Q: The target is an acyl-CoA thioesterase from an unclassified Microbulbifer, possibly a single domain of it: MPIVRTSEGAFFEYSFFTTFEQTNVVGNIYFANFVVWQGSCREMFIQEYCTDVLEKINNGLKLITLDVSCQYLDQLYAFDKVVMHMNIGVLGAEKMMLQFRYYKEDNHGERKLVCLGSQGTAAMQEIDGKIRAVAFPDSMLDIIDSYDMIEK

The starting design is an 84-residue minibinder: SDDLLADAAFAAMIRVIELLEPLPNALWDNGDDGDNTFTVRVERSPDPDDWGTLVVHVTFRRDNDDDDDDDDEESFVFVFHVDD

In silico complex, binder last:
């Protein structure tokens, strides 16, 4: 799962195929799956580039979702190839906005935008029995900076 | 893993979108000249003492390109409370 450079900037790329169990009785992919996929994409980014953050999570760091949005532009169906691009829209000390672009890729490699997503994420940790906002781990910030992942 | 998504408010955000799922798939008009969109935005209350409160904004937009003066947009706001 690479970080890719495009004319629009640098993005973490996460791709997968949809399945029948993700469809509703009408046959389209349940819209809630698009939100779940934002979580999956974030987890894969951390796993691929920020593995020390996983250890910090095991030691009490929490990456809390404060808000989420999806703008659905088209539907998906079973066995569609989905390509997600994630970058950083706004980066603060203790909160960031993740941005997501969802593409359906056809058998010729052509991509059609099907959803625009966003997610506000905060870093928090329990300190002395209380949940408090904390800075994002330096390793995560270093990856974002070194790959130039912040929206221009 | 569920640890990155293990948040009662995030789970409630997903459930709200699931409850909206019966909204008509006919919102997507595959006409040659128009785009239709369905937008859901879910956020927590800005008050830390009330972080179990979710505000859900839903927007439906129909873009009928055969009529150059008529974009239909409807918006709804829902408020949900998630117990600890």
């Amino acid at each position: 799962m690479p970080i890719v450079r495009t004319s629009e900037g640098a993005f973490f790329e996460y791709s997968f195929f949809t399945t029948f169990e993700q469809t509703n009785v009408v046959g389209n992919i349940y819209f809630a799956n698009f939100v779940v996929w934002q979580g999956s994409c974030r987890e894969m980014f951390i796993q691929e580039y920020c593995t020390d953050v996983l250890e910090k999570i095991n030691n009490g760091l929490k990456l809390i979702t404060l808000d989420v949005s999806c703008q659905y532009l088209d539907q998906l169906y079973a066995f569609d190839k989905v390509v997600m691009h994630m970058n950083i829209g706004v980066l603060g000390a203790e909160k960031m906005m993740l941005q997501f672009r969802y593409y359906k890729e056809d058998n010729h490699g052509e991509r059609k935008l099907v959803c625009l997503g966003s997610q506000g994420t905060a870093a928090m940790q329990e300190i002395d029995g209380k949940i408090r906002a904390v800075a994002f781990p330096d390793s995560m910030l270093d990856i974002i900076d070194s790959y130039d992942m912040i929206e221009k | 893993s569920d640890d990155l998504l293990a948040d009662a408010a995030f789970a409630a955000m997903i459930r709200v979108i699931e409850l909206l799922e019966p909204l008509p798939n006919a919102l997507w008009d595959n006409g040659d000249d128009g785009d239709n969109t369905f937008t859901v935005r879910v956020e927590r209350s800005p008050d830390p003492d009330d972080w179990g409160t979710l505000v859900v904004h839903v927007t439906f937009r129909r873009d009928n390109d055969d009529d150059d003066d008529d974009d239909d947009e409807e918006s709804f706001v829902f408020v949900f409370h998630v117990d600890d």

Where do they meet?

A: The binder's first helix lies across a helical patch of the target that includes F31, A32 and V35. Its first strand pairs with the target strand running from L66 to Y72. All structures and binding effects here are computed, not measured. Each trial edits the binder and is compared with the parent, the best design so far.

Q: Trial 1 makes F10I and R44E. F10 rests on target V35 and T65, while R44 hydrogen-bonds to the backbone of target T65 and L66. What happens?

A: The pair is expected to reduce affinity sharply. The variant has no reliable placement, so its contacts cannot explain why. The branched isoleucine may fit poorly, or the glutamate may be repelled by nearby target D67.

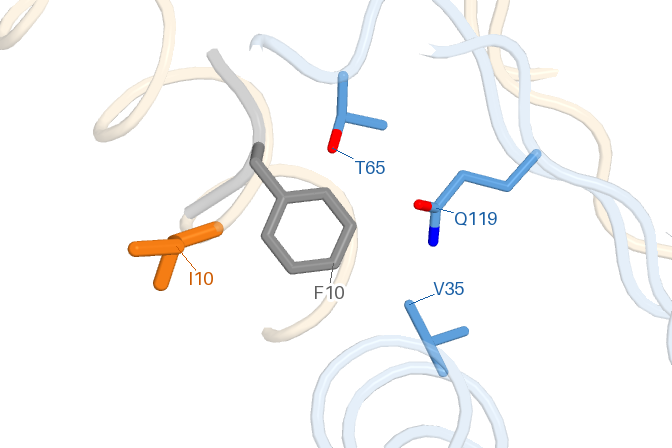
F10I overlaid on the parent's pose near target V35, T65 and Q119, with the old side chain gray, the new one orange and target residues blue. Only one of the repeated predictions is pictured each time, with dashes for its possible hydrogen bonds; only those that persist from model to model count as bonds in the text.

Q: Trial 2 combines I14P and V42F. I14 touches target V35 and V36, and V42 pairs with target V68.

A: This variant is far less likely to bind, by the model. The pose shifts, P14 loses hold of the target, and F42 pairs with target L66 instead. Proline probably disturbs the helix, and the bulky ring may displace the strand.

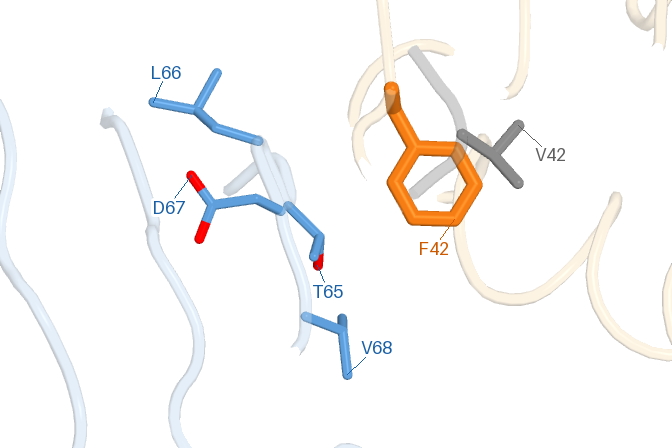
V42F near target L66 and V68, with the parent overlaid on the new pose.

Q: What of E21N and V40T in trial 3? E21 touches target Y30 and hydrogen-bonds to target N24 and the F31 backbone. V40 pairs with target C70.

A: They are expected to reduce affinity. N21 keeps the bond to F31 but loses N24, perhaps because it is shorter. T40 adds a hydrogen bond to target Y72, though a polar group may be costly to bury there.

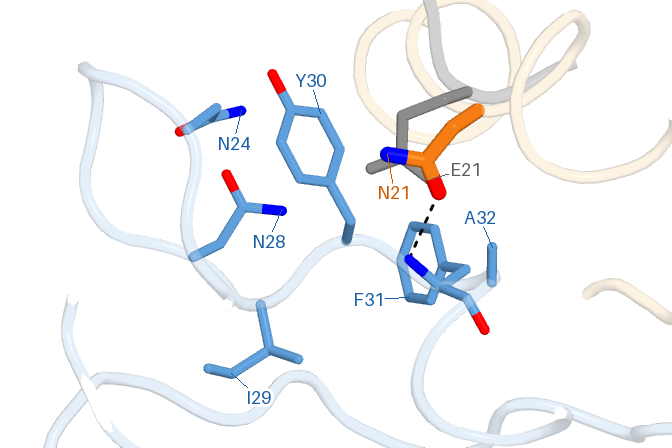
E21N beside target N24, Y30 and F31.

Q: Trial 4 brings D2L and P24L. D2 only grazes target E43, and P24, in the helix, has no lasting contact.

A: These edits are expected to enhance affinity, and the variant becomes the parent. L24 reaches target F31, while L2 still only grazes E43. Binder R41 also gains a salt bridge to target D67. Leucine at 24 plausibly steadies the helix and covers the aromatic ring, though removing a negative charge near E43 could also help.

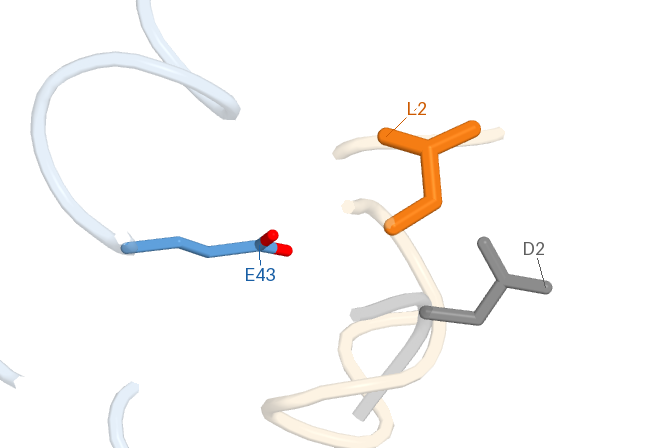
D2L beside target E43.

Q: Trial 5 has E21K and F38Y. E21 sits against target N24, Y30 and F31, and F38 lies on target F31 and Y72.

A: By the model, this design is less likely to bind. Y38 keeps the old contacts, but K21 loses the bond to the target F31 backbone. Lysine cannot accept a hydrogen bond from a backbone NH as glutamate can, which may be the cost.

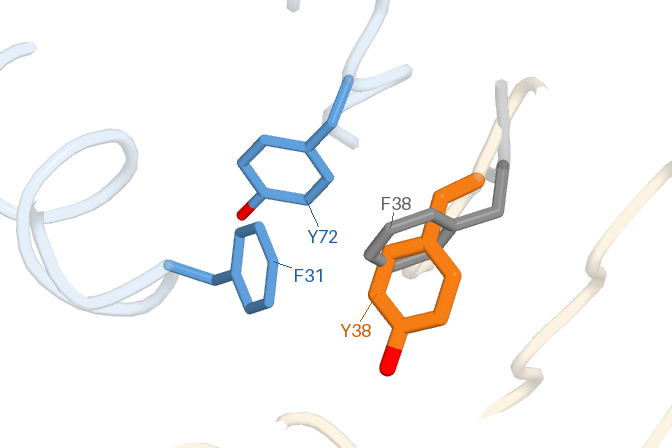
F38Y beside target F31 and Y72.

Q: Trial 6 makes N25Q and F38V. N25 hydrogen-bonds to target N28, and F38 touches target F31 and Y72.

A: The result is more likely to bind, by the model, and takes over as parent. Q25 bonds to both target N24 and N28 and leans on F31. V38 gives up F31 but stays paired with Y72. Glutamine's extra reach and valine's preference for strands may both contribute.

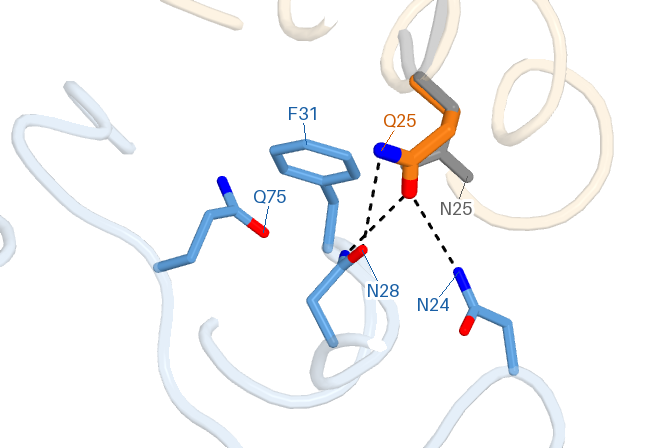
N25Q among target N24, N28, F31 and Q75.

Q: In trial 7 the edits are L5S and E18L. L5 has no persistent contact, and E18 brushes target A32.

A: Predicted affinity is about the same, so the parent stays. L18 settles against A32 and S5 skims target K62, but these contacts seem too peripheral to matter.

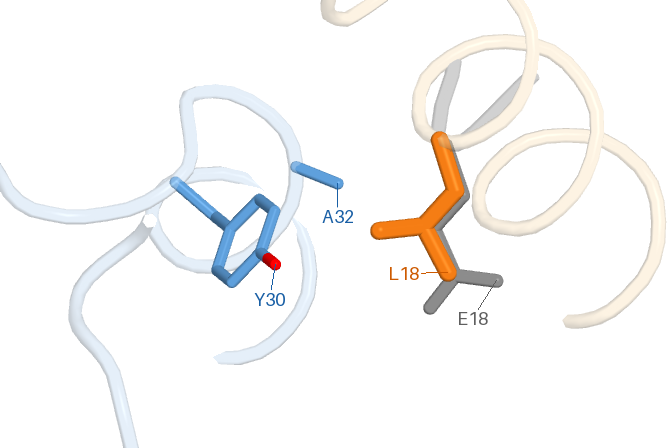
E18L near target Y30 and A32.

Q: Trial 8 pairs N36V with T39I. N36 skirts target Y72 and L73, and T39 rests on target Q71.

A: The model sees little change. Both new residues keep the same neighbors, and extra hydrophobic bulk probably gains little beside the polar Q71.

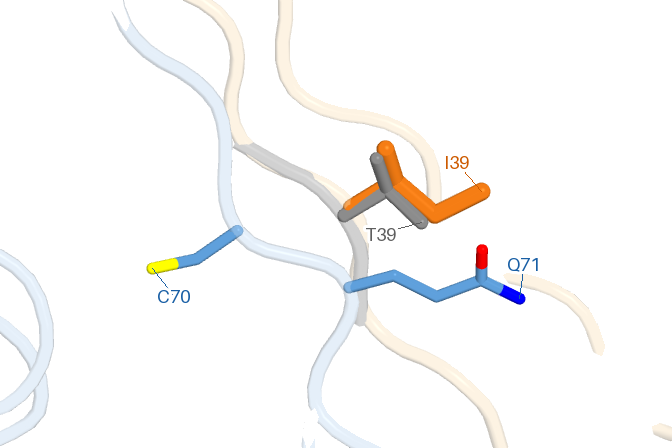
T39I beside target C70 and Q71.

Q: Trial 9 uses F10E and D72N. F10 now covers target V35, G39, T65 and V68, while D72 is off the interface.

A: Affinity is expected to hold level. E10 forms a salt bridge with target R42 and a hydrogen bond with T65, and N72 stays out of contact. The polar bonds seem to offset the lost hydrophobic cover.

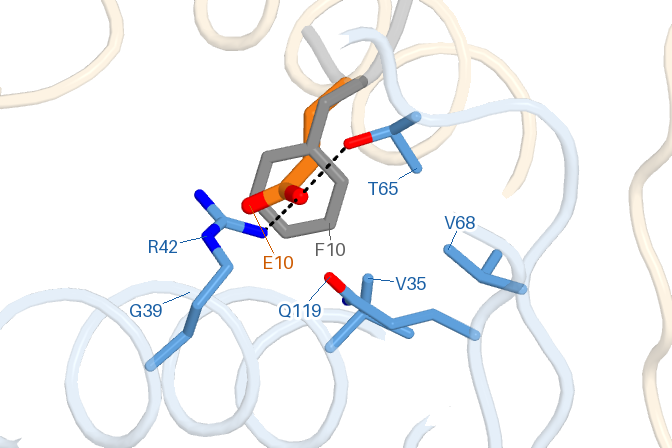
F10E among target V35, R42, T65 and V68.

Q: Trial 10 takes F10E with E18F, replacing the same ring and the glutamate that brushes target A32.

A: It is about as likely to bind as the parent, by the model. E10 bonds to target R42, T65 and Q119, and F18 lies on target Y30 and A32. Added contacts evidently need not bring a net gain.

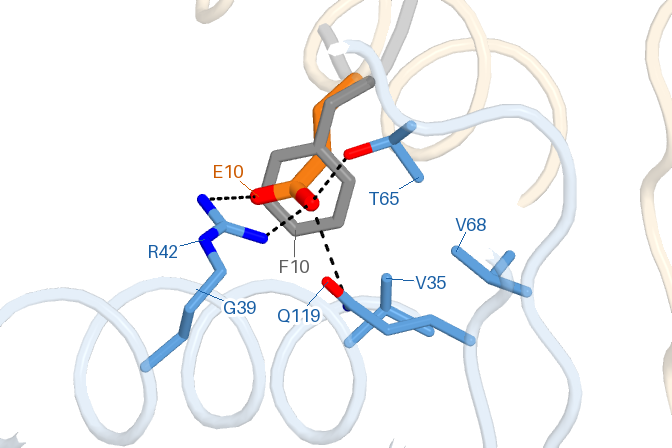
F10E near target R42, T65 and Q119.

Q: Trial 11 is E21Q with V42A. E21 bonds to the target F31 backbone, and V42 both pairs with and touches target V68.

A: No real change in affinity is predicted. Q21 keeps the bond, suggesting that the charge is dispensable. A42 loses the side-chain contact but retains the backbone pairing, which may matter more.

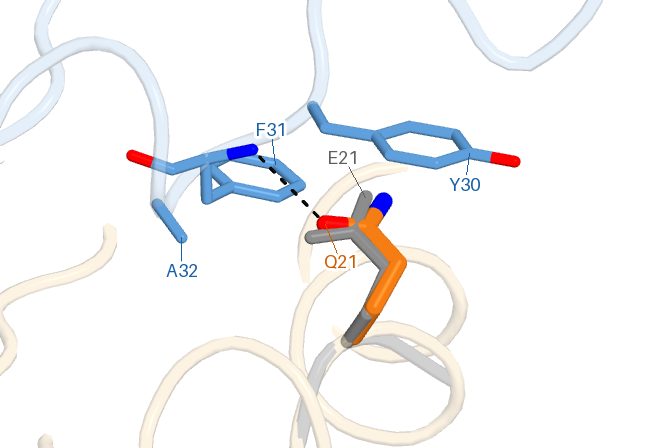
E21Q beside target Y30, F31 and A32.

Q: What about L2V and L24M in trial 12? L2 is just within reach of target I57, and L24 lies on target F31.

A: Modelled affinity stays about level. V2 drifts out of contact, while M24 touches target F31 and Y72. Methionine appears to supply much the same hydrophobic cover as leucine.

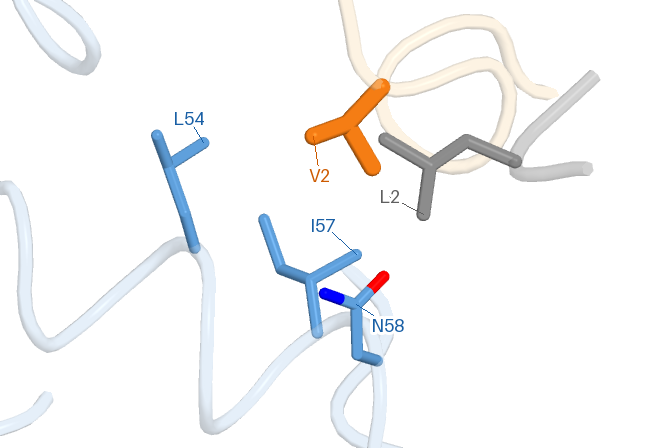
L2V near target L54, I57 and N58, with the parent overlaid on the new pose.

Q: Trial 13 introduces L5D and A9P. L5 makes no regular contact, and A9 grazes target T65.

A: The design is no more or less likely to bind, by the model. D5 lands near the like-charged target E43, and P9 skims target I64 and T65. This end may be loose enough to adjust, and proline is often tolerated near a helix's start.

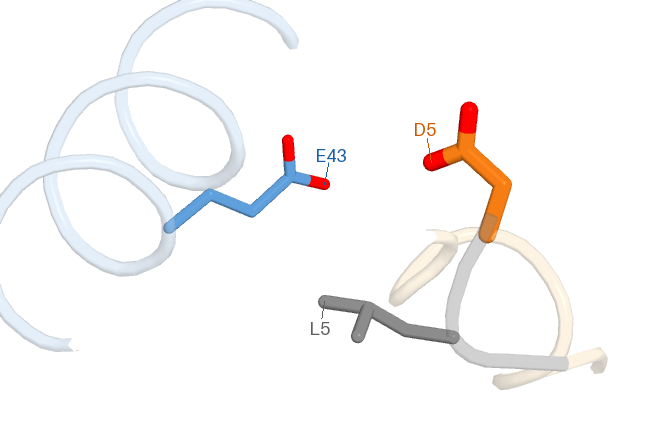
L5D near target E43, with the parent overlaid on the new pose.

Q: Trial 14 makes E21D and L24A. Both old residues touch target F31, and E21 also touches Y30.

A: Together they are expected to reduce affinity. D21 keeps the backbone hydrogen bond but no longer lies against F31, and A24 touches the ring with only a methyl group. Thinner cover of F31 is a plausible cause, from either edit or both.

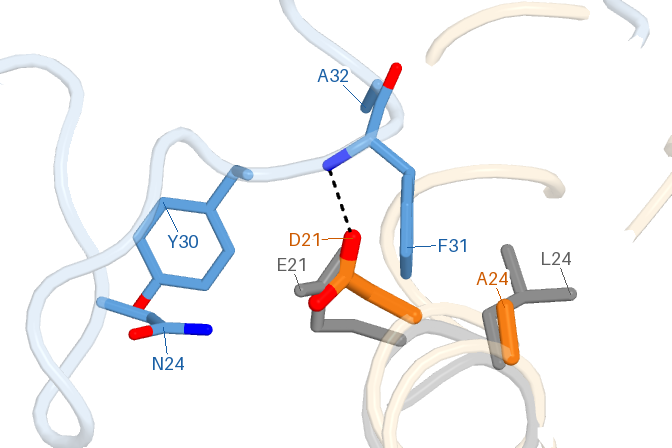
E21D and L24A near target N24, Y30, F31 and A32.

Q: In trial 15 come V40M and R44A. V40 pairs with target C70 and touches Y72, and R44 pairs with target L66.

A: Predicted affinity hardly moves. All those contacts persist. The pairing uses backbone atoms, which probably explains why the arginine side chain can go.

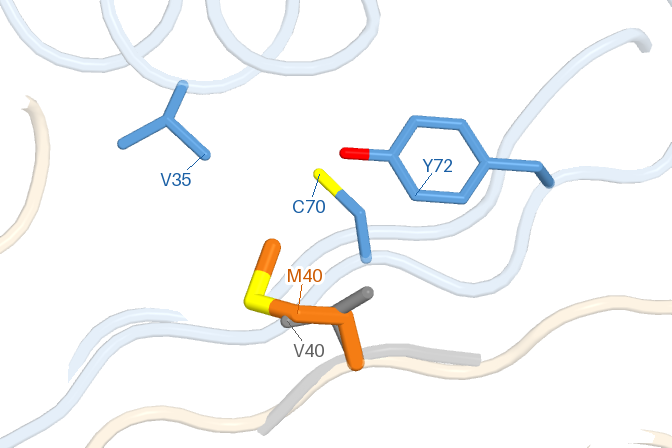
V40M among target V35, C70 and Y72.

Q: Trial 16 combines M13L and V40P. M13 stretches along target T65 to V68, and V40 sits by target C70 and Y72.

A: The model makes this variant less likely to bind. L13 touches target V35 and V68 but leaves T65, L66 and D67. P40 keeps a backbone bond to C70, yet proline has no NH to donate and may strain the strand. Either could be responsible.

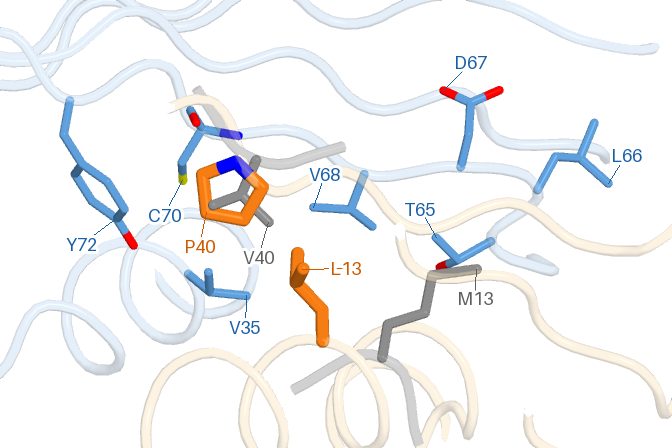
M13L and V40P near target V35, T65 to V68, C70 and Y72.

Q: Trial 17 joins L2V to E43L. L2 grazes target I57, and binder E43 brushes target L66 and D67.

A: Affinity is expected to be much the same. V2 loses touch, and L43 rests on target D67 while binder R41 eases away from it, perhaps an even exchange.

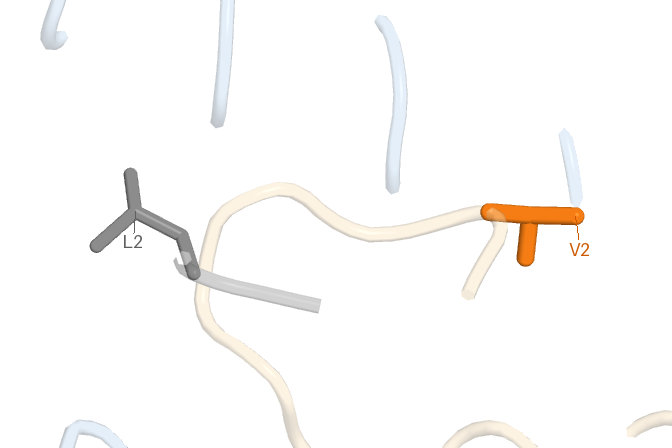
L2V, with the parent overlaid on the new pose.

Q: Trial 18 has F10H and E21Q. F10 covers the patch around target V35, and E21 touches target Y30 and F31.

A: The predicted likelihood of binding is about unchanged. H10 touches target V35 and T65 and bonds to the V35 backbone, while Q21 mirrors the glutamate's contacts. Histidine seems to trade some surface for a polar bond.

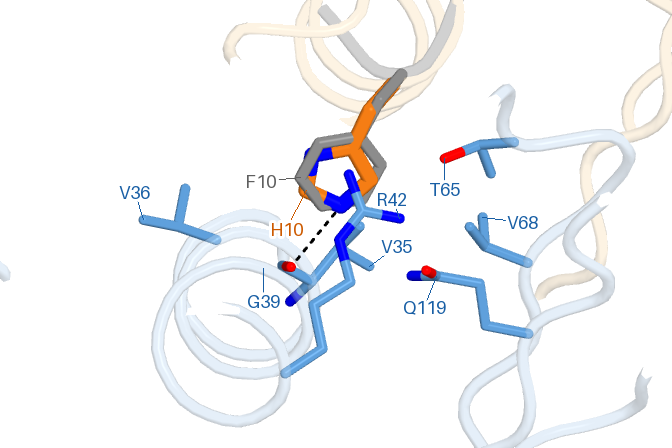
F10H among target V35, G39, T65 and V68.

Q: Trial 19 makes E21R and Q25M. E21 bonds to the target F31 backbone, and Q25 bonds to target N24 and N28 and touches F31.

A: The expected effect is to reduce affinity. R21 bonds to target N24 and Y30 but loses F31, much as lysine did. M25 touches N24 and Y30 without glutamine's hydrogen bonds. Both losses could contribute.

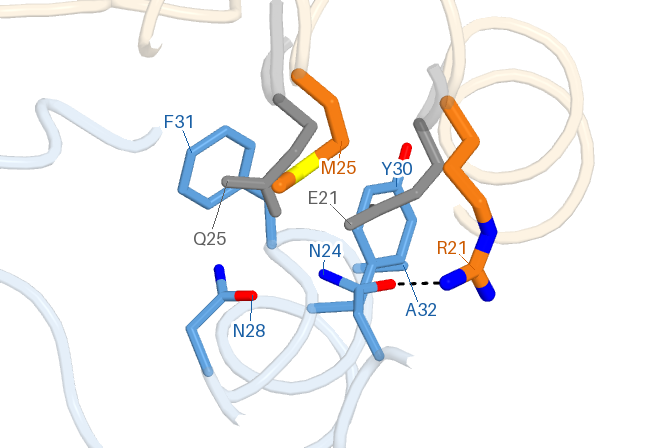
Q25M and E21R among target N24, N28, Y30 and F31.

Q: Which design is best overall?

A: The one from trial 6, carrying D2L, P24L, N25Q and F38V. Its modelled interface is confident, and it is expected to enhance affinity greatly over the start. Its sequence is: SLDLLADAAFAAMIRVIELLEPLLQALWDNGDDGDNTVTVRVERSPDPDDWGTLVVHVTFRRDNDDDDDDDDEESFVFVFHVDD

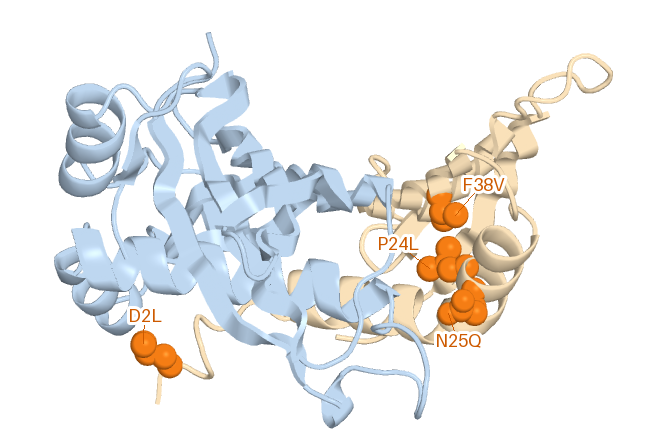
The final complex, with the target pale blue, the binder pale orange and side chains that differ from the start as orange spheres.

Q: What does this target want from a binder?

A: The predictions favor an unbroken helix beside a strand whose positions 38, 40, 42 and 44 pair with target Y72, C70, V68 and L66. Valine suits 38, valine or methionine suits 40, and a small hydrophobic residue suits 42. On the helix, binder M13, I14 and I17 supply hydrophobic contact around target V35 and V68. Position 10 takes phenylalanine, or glutamate or histidine with compensating polar bonds.

Around target F31, the predictions favor glutamate or glutamine at 21, leucine or methionine at 24, and glutamine at 25 to reach target N24 and N28, with binder W28 alongside. They count against shorter or positive residues at 21, proline at 14 or 40, a large ring at 42, and F10I combined with R44E. Since edits came in pairs, the share of any single one remains an inference.